The target was a PspA/IM30 family protein from a Solirubrobacterales bacterium.

Target sequence: MGIFGRGGSGGRERRAMRKHLEELDDLRRKNLGELGRMTVEMSREGSFDRRLLSEKAGEVASIDREADLVARGIEEGLSLEELEDLARREDGSSSAAAE

Starting antibody Fv: VH: EVQLVQSGAEVKKPGASVKVSCKASGYSKLSSSTHWVRQAPGQGLEWIGGISPKYNYTIYRRKFQGRVTMTADTSTSTVYMELSSLRSEDTAVYYCARGYFGVVDYWGQGTLVTVSS VL: DVQVTQSPSSLSASVGDRVTITCRSSQSVDRDSLDNSLSWYLHKPGKAPQLLIYEISDRASGVPDRFSGSGSGTDFTLTISSLQPEDFATYYCMQKDGFRITFGQGTKVEIK

Structure prediction before any mutation:
């Protein structure tokens, strides 16, 4: 656990990242609950709407990826600027697609 | 390189509405918010409101409540601000700005909205 | 709602001068709070505002070290240690309270 950032601001940035993780966890739980409710209801009706399930699942996957990045930022003692650079690099690496 | 690119200048008559767009590029996928700020001629900066699409959260300055609507299209990374019932005093340069972990860091180039009869 | 007052409204200065701008808020800002913050912006006609200082005293990336922010409680200061030709602009302090934003009225720094 190190302190990074200028002028002794690293502790504040780490607390901001931890608060953000808590917010993402709350959002994750909400979205998973909704996905579960949707799935149970569709099962009862005998008809699954694949598009809606995929959209909700995609929202959860996006939350998980962000949470992983923020958690890594905390573990590595990154500044908020370094965290954004890490996140941008991850986005760029996923754009190298074979067609 | 983070950029916010806004739609072009608009000329409107009193009573009309205007919708200004703000397209983000160079962002990471980390959560962010968009704030709208305007500057009328000879005046200072005035906050209008903000939107956080991931959390489905929008807040407006009380002065604008009922006349402003902010929306987002996450598929195009674009945020919109619509101001209705325009008056001459709404003539201003309108800016969008990014909020990132509580810091408003990057700004759009501004959109001049002129309201005149 | 938070009220933010800057002083002075304008000033005239020469290149090389030390410039001090003050900002007073109706609500205390705690540097350790995540829900309340104070920032400083530079704004030139025809250009977008530019972040100079966030969290009272942290310089934004690329901002020269002649710019510094300080203060606590309700009283805050932006200092330009040696004014440069490109620093003639209007300066704003901004307080963020949760998602709500309040700007000071601005301080125009003019060449003498």

All structures and binding effects here are model predictions, and experiments might show otherwise.

The first mutant combined S to Y at position H:28 with D to K at position L:32 (H: and L: mark the sequentially numbered heavy and light chains; target residues have no prefix). It was far less likely to bind, by the model. In CDR-H1, H:S28 had rested against A87 and R88, while L:D32 in CDR-L1 had formed a salt bridge with R15. The mutant could not be placed reliably. Crowding by tyrosine or repulsion between lysine and R15 might have been responsible. The starting design remained the current lead.

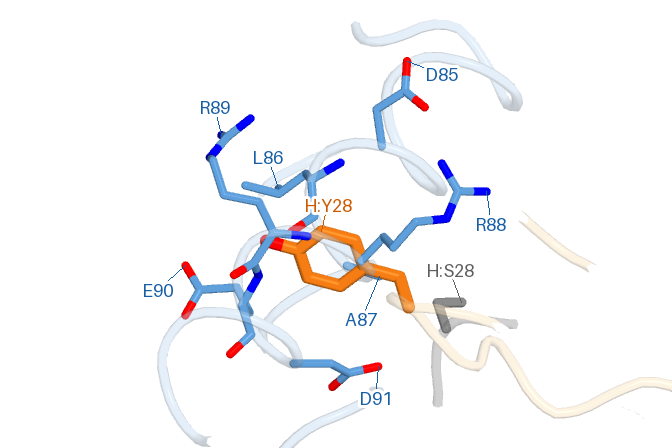
S to Y at H:28, overlaid on the earlier pose near A87 and R88, with the old side chain gray, the new one orange and target residues blue. Here and below, any dashes link polar atoms that lie close in one sampled model; the text counts only contacts that most of the models share.

Swapping Y to F at position H:100 together with R to P at position L:31 gave a better predicted binder, which became the current lead. In CDR-H3, tyrosine had touched L80 and E84 and hydrogen-bonded to the L80 backbone; phenylalanine kept only the E84 contact. Proline made no lasting contact but removed a positive charge near R12, and the bridge from L:D32 to R15 disappeared. Neither swap could be credited alone.

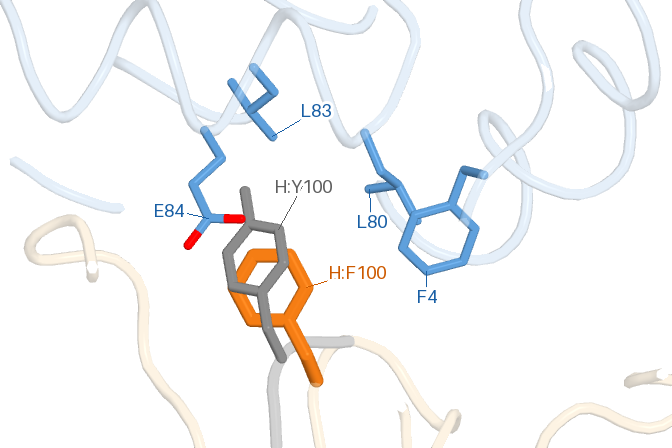
Y to F at H:100, with F4, L80, L83 and E84.

With L to R at position H:30, the design became a far poorer predicted binder. This CDR-H1 leucine had nestled against E66, L83 and A87. No dependable pose emerged for arginine, whose long, charged side chain probably suited this partly nonpolar patch badly.

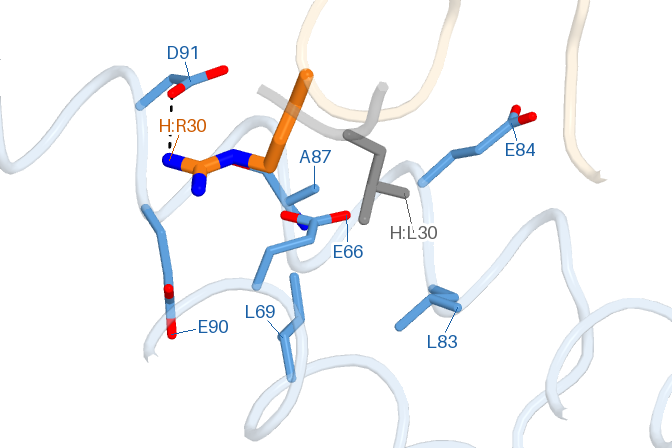
L to R at H:30, near E66, L83 and A87.

An L to F swap at position H:30 made binding more likely, by the model, and was carried forward. The ring kept leucine's partners and added L69, V70 and E84, apparently filling the patch more fully. As the binder shifted, H:S28 gained a hydrogen bond to E84 and H:K29 a salt bridge to D91, while the H:G26 backbone lost its bond to R88.

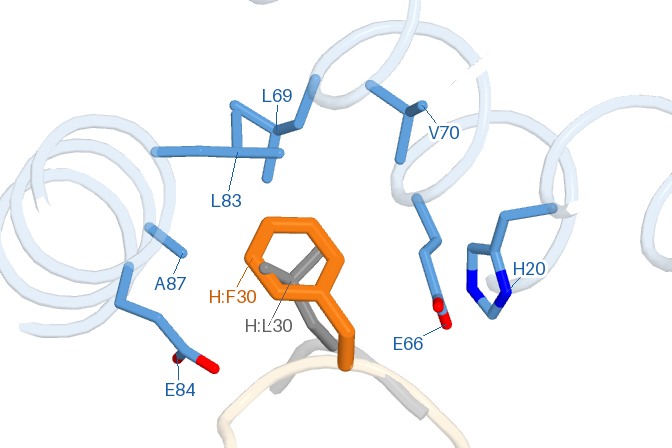
L to F at H:30, among E66, L69, V70, L83, E84 and A87.

Changing F to L at position H:101 produced a much poorer predicted binder. The CDR-H3 ring had contacted F4, A16, M17, H20, L80 and L83, spanning residues distant in sequence. Leucine yielded no trustworthy pose, suggesting that this site needed the ring's size and shape as well as its hydrophobicity.

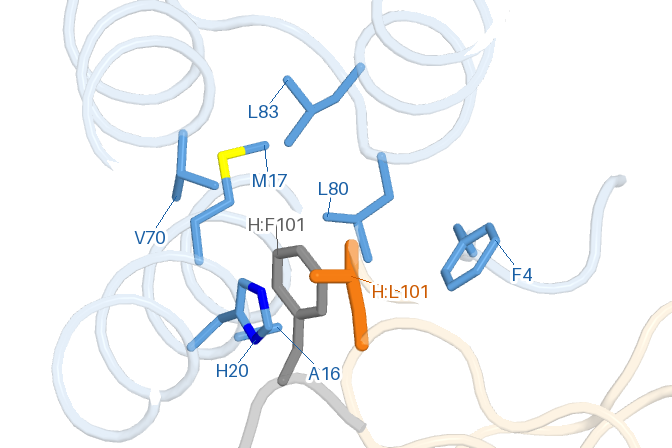
F to L at H:101, among F4, A16, M17, H20, L80 and L83.

The next mutant paired S to K at position H:31 with Y to M at position L:54, and the model judged it far less likely to bind. H:S31 in CDR-H1 had hydrogen-bonded to E66 through both backbone and side chain, and the framework residue L:Y54 had lain against I3. The new pose was uncertain. Despite its complementary charge, lysine may have been too large, although losing the tyrosine could also have mattered.

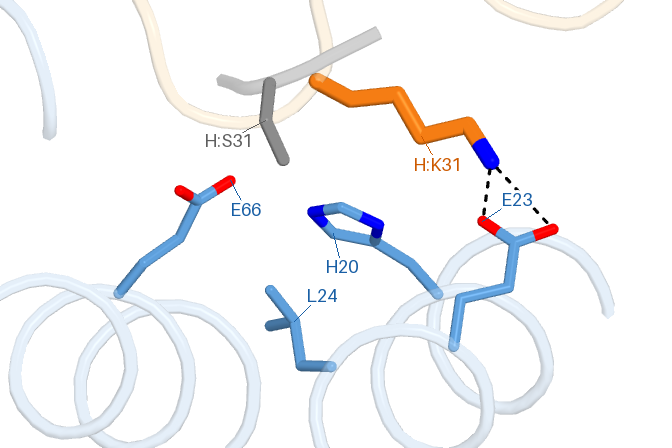
S to K at H:31, with H20, E23, L24 and E66.

On its own, Y to R at position L:54 gave a poorer predicted binder. Arginine gave up the I3 contact and only grazed L80. The binder moved, gaining a bridge from H:R98 to E84 but losing the H:S28 bond to that residue. An aromatic ring was probably a better neighbour for nonpolar I3 than a charged group.

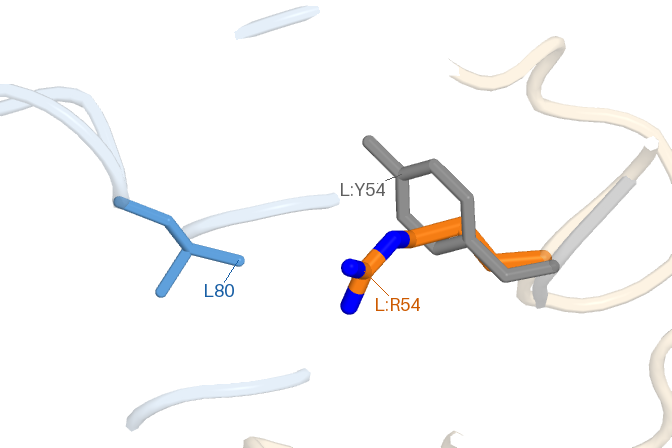
Y to R at L:54 near L80, with the old binder overlaid on the new pose.

Combining F to L at position H:30 with P to E at position L:31 left the design less likely to bind, by the model. Leucine no longer reached L69, V70 or E84, and the shifted pose lacked the bridge from H:K29 to D91. In the current lead, the L:P31 backbone had hydrogen-bonded to R15, whereas glutamate merely brushed R12 and R15 despite its opposite charge. Either swap could have contributed.

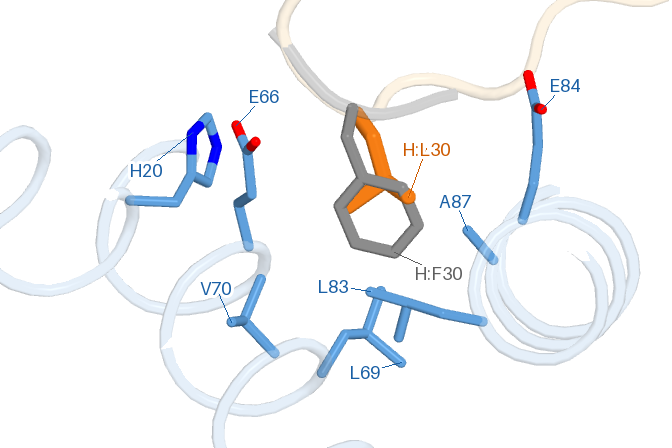
F to L at H:30, with E66, L69, V70, L83, E84 and A87.

A better predicted binder came from P to R at position L:31, which restored the starting residue and gave the new current lead. The contacts did not explain this: arginine brought a like charge near R15, and backbone hydrogen bonds to R15 from L:31 and L:S33 were lost. The result hinted that H:F100 had driven the earlier paired gain, though the pose had since changed.

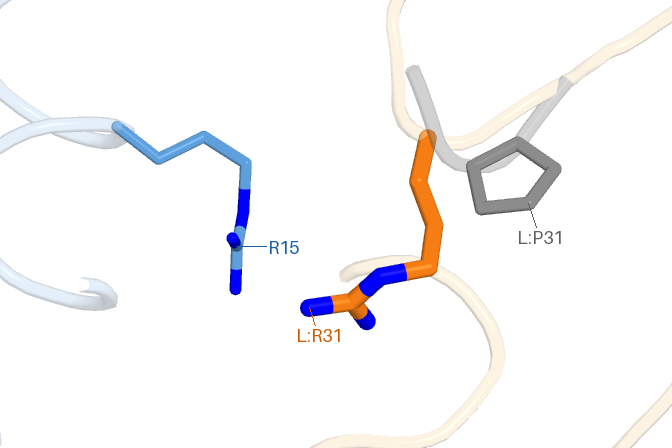
P to R at L:31, beside R15.

After G to K at position L:98, predicted binding was about the same, and the swap was not kept. The CDR-L3 glycine had made no consistent contact. Lysine formed a salt bridge with D26 but also approached R29, so attraction and repulsion may have cancelled.

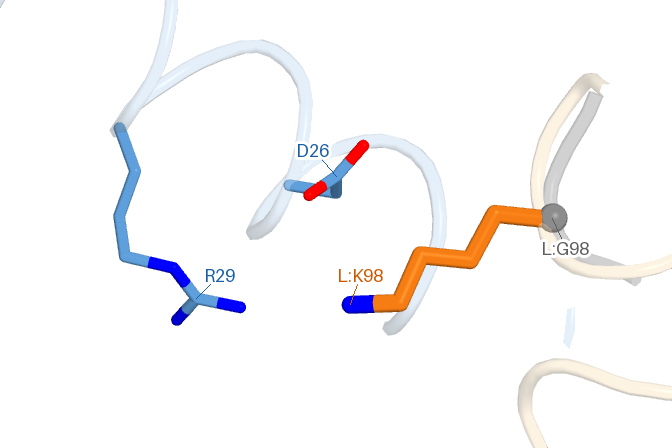
G to K at L:98, with D26 and R29.

The mutant with N to S at position L:36 was about as likely to bind, by the model, and the current lead stood. Both residues hydrogen-bonded to K19 through the CDR-L1 backbone, which presumably made the side chain less important.

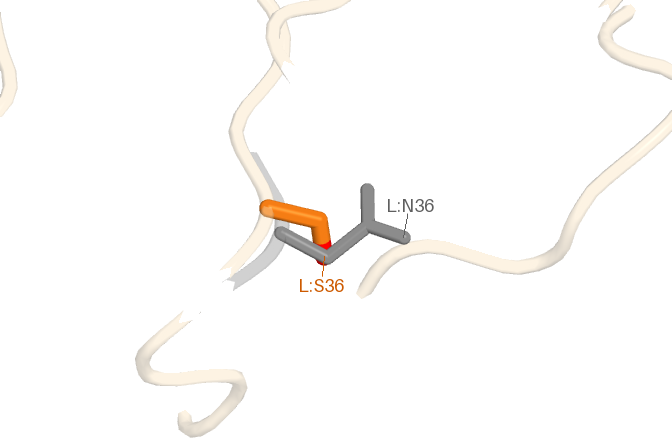
N to S at L:36, with no target residue near enough to show.

Swapping Y to I at position H:55 made a far poorer predicted binder. The CDR-H2 tyrosine had fitted against L24, L27, S62, I63 and E66, hydrogen-bonding to E66 and the S62 backbone. Isoleucine only touched I63 and E66, and H:K29 lost several contacts too. Tyrosine's reach and hydroxyl group together probably let it link two helical stretches.

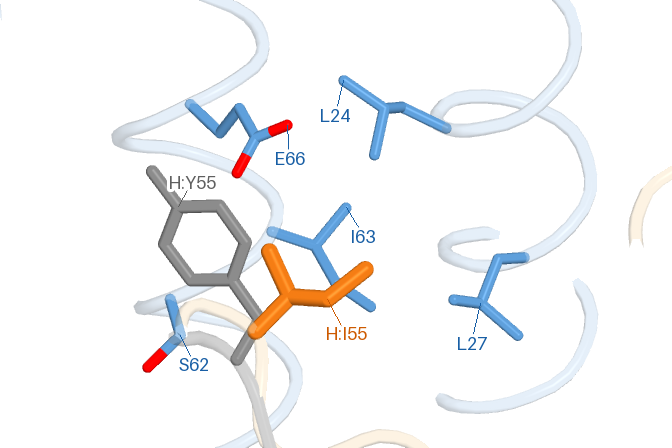
Y to I at H:55 among L24, L27, S62, I63 and E66, with the old binder overlaid on the new pose.

Made alone, F to L at position H:30 left predicted binding essentially unchanged, and phenylalanine was retained. Leucine lost L69 and V70 but this time kept E84, while H:S31 gained a hydrogen bond to H20. Such adjustments may have compensated, so the ring's earlier advantage seemed to depend on the rest of the binder.

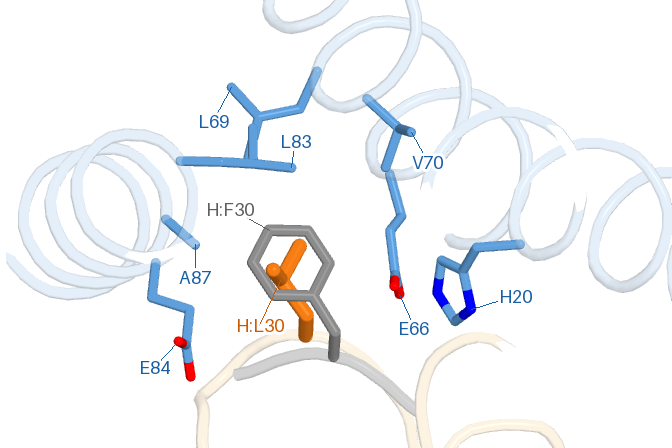
F to L at H:30, near H20, E66, L69, V70 and E84.

An F to Y swap at position L:99 gave neither a better nor a poorer predicted binder and was set aside. The CDR-L3 phenylalanine had leaned on E23 and L27. Tyrosine added a hydrogen bond to E23 but lost L27, apparently an even trade.

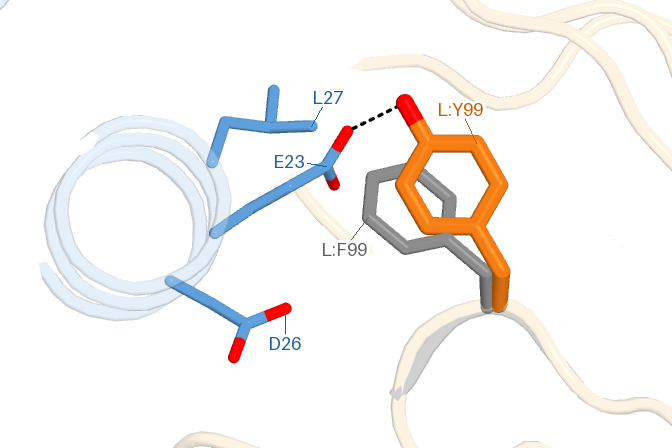
F to Y at L:99, with E23, D26 and L27.

With F to R at position L:99, binding became much less likely, by the model. Arginine kept L27 and formed a salt bridge with D26, but it left E23 and lay near positively charged K30. Elsewhere, H:N56 lost its hydrogen bond to E59. The new bridge seemingly could not offset the repulsion and the missing ring.

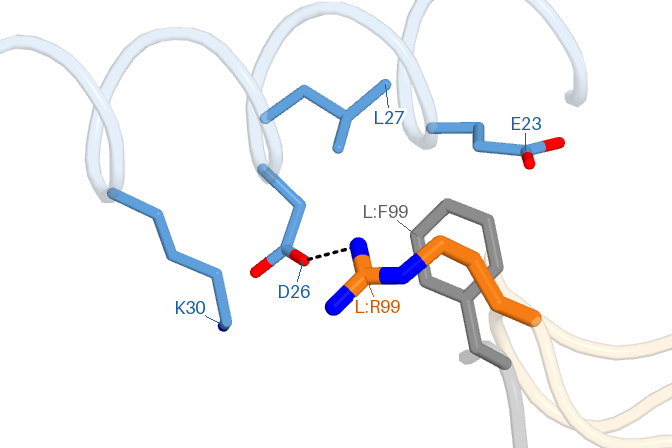
F to R at L:99, with E23, D26, L27 and K30.

Changing S to E at position H:28 resulted in a far poorer predicted binder. Serine had hydrogen-bonded to E84, whereas glutamate found no stable partner, and H:K29, H:F30 and H:Y55 each lost a contact. Repulsion from E84 may have unsettled the loop.

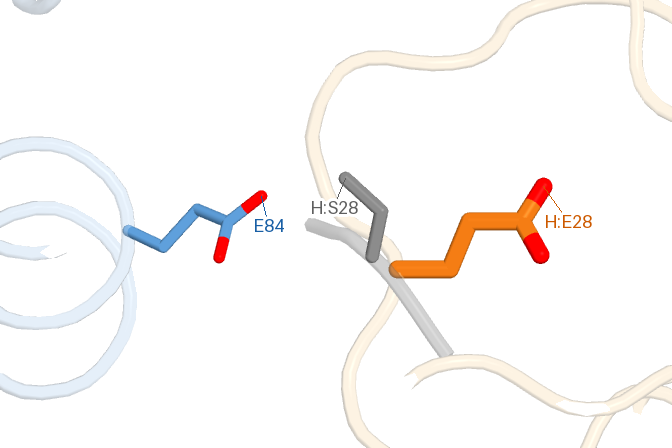
S to E at H:28, beside E84.

The best design overall differed from the start by L to F at position H:30 and Y to F at position H:100. It was a far better predicted binder, with a confidently modelled interface.

Final sequence: VH: EVQLVQSGAEVKKPGASVKVSCKASGYSKFSSSTHWVRQAPGQGLEWIGGISPKYNYTIYRRKFQGRVTMTADTSTSTVYMELSSLRSEDTAVYYCARGFFGVVDYWGQGTLVTVSS VL: DVQVTQSPSSLSASVGDRVTITCRSSQSVDRDSLDNSLSWYLHKPGKAPQLLIYEISDRASGVPDRFSGSGSGTDFTLTISSLQPEDFATYYCMQKDGFRITFGQGTKVEIK

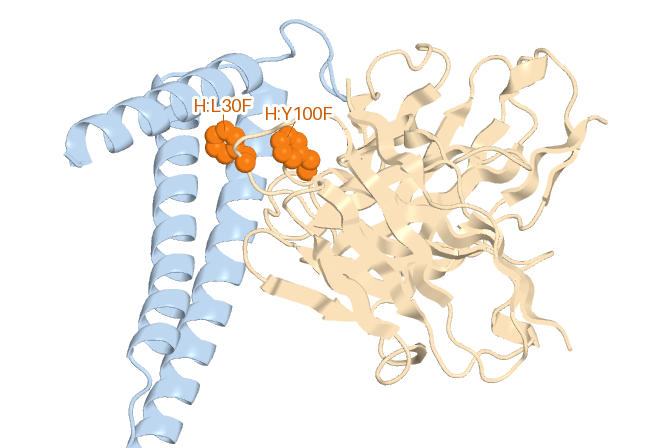
The whole final complex, with the target pale blue, the binder pale orange and the side chains that differ from the start as orange spheres.

Against this target, the predictions favored aromatic side chains on the helices: phenylalanine at H:101 against A16, M17, H20, L80 and L83, tyrosine at H:55 between L27 and E66, and either ring at L:99 beside E23. They also favored tyrosine at L:54 against the loop residues I3 and F4. H:30 called for a hydrophobic residue, with phenylalanine matching or beating leucine, while phenylalanine at H:100 was supported only as part of a pair. Around these positions, the preferred design used small hydrogen-bonding serines at H:28 and H:31 for E84 and E66, and lysines at H:29 and H:54 for salt bridges to D91 and E66. The predictions disfavored aliphatic replacements for the rings at H:55 and H:101, glutamate at H:28, and arginine at H:30, L:54 or L:99, even where it offered a new salt bridge.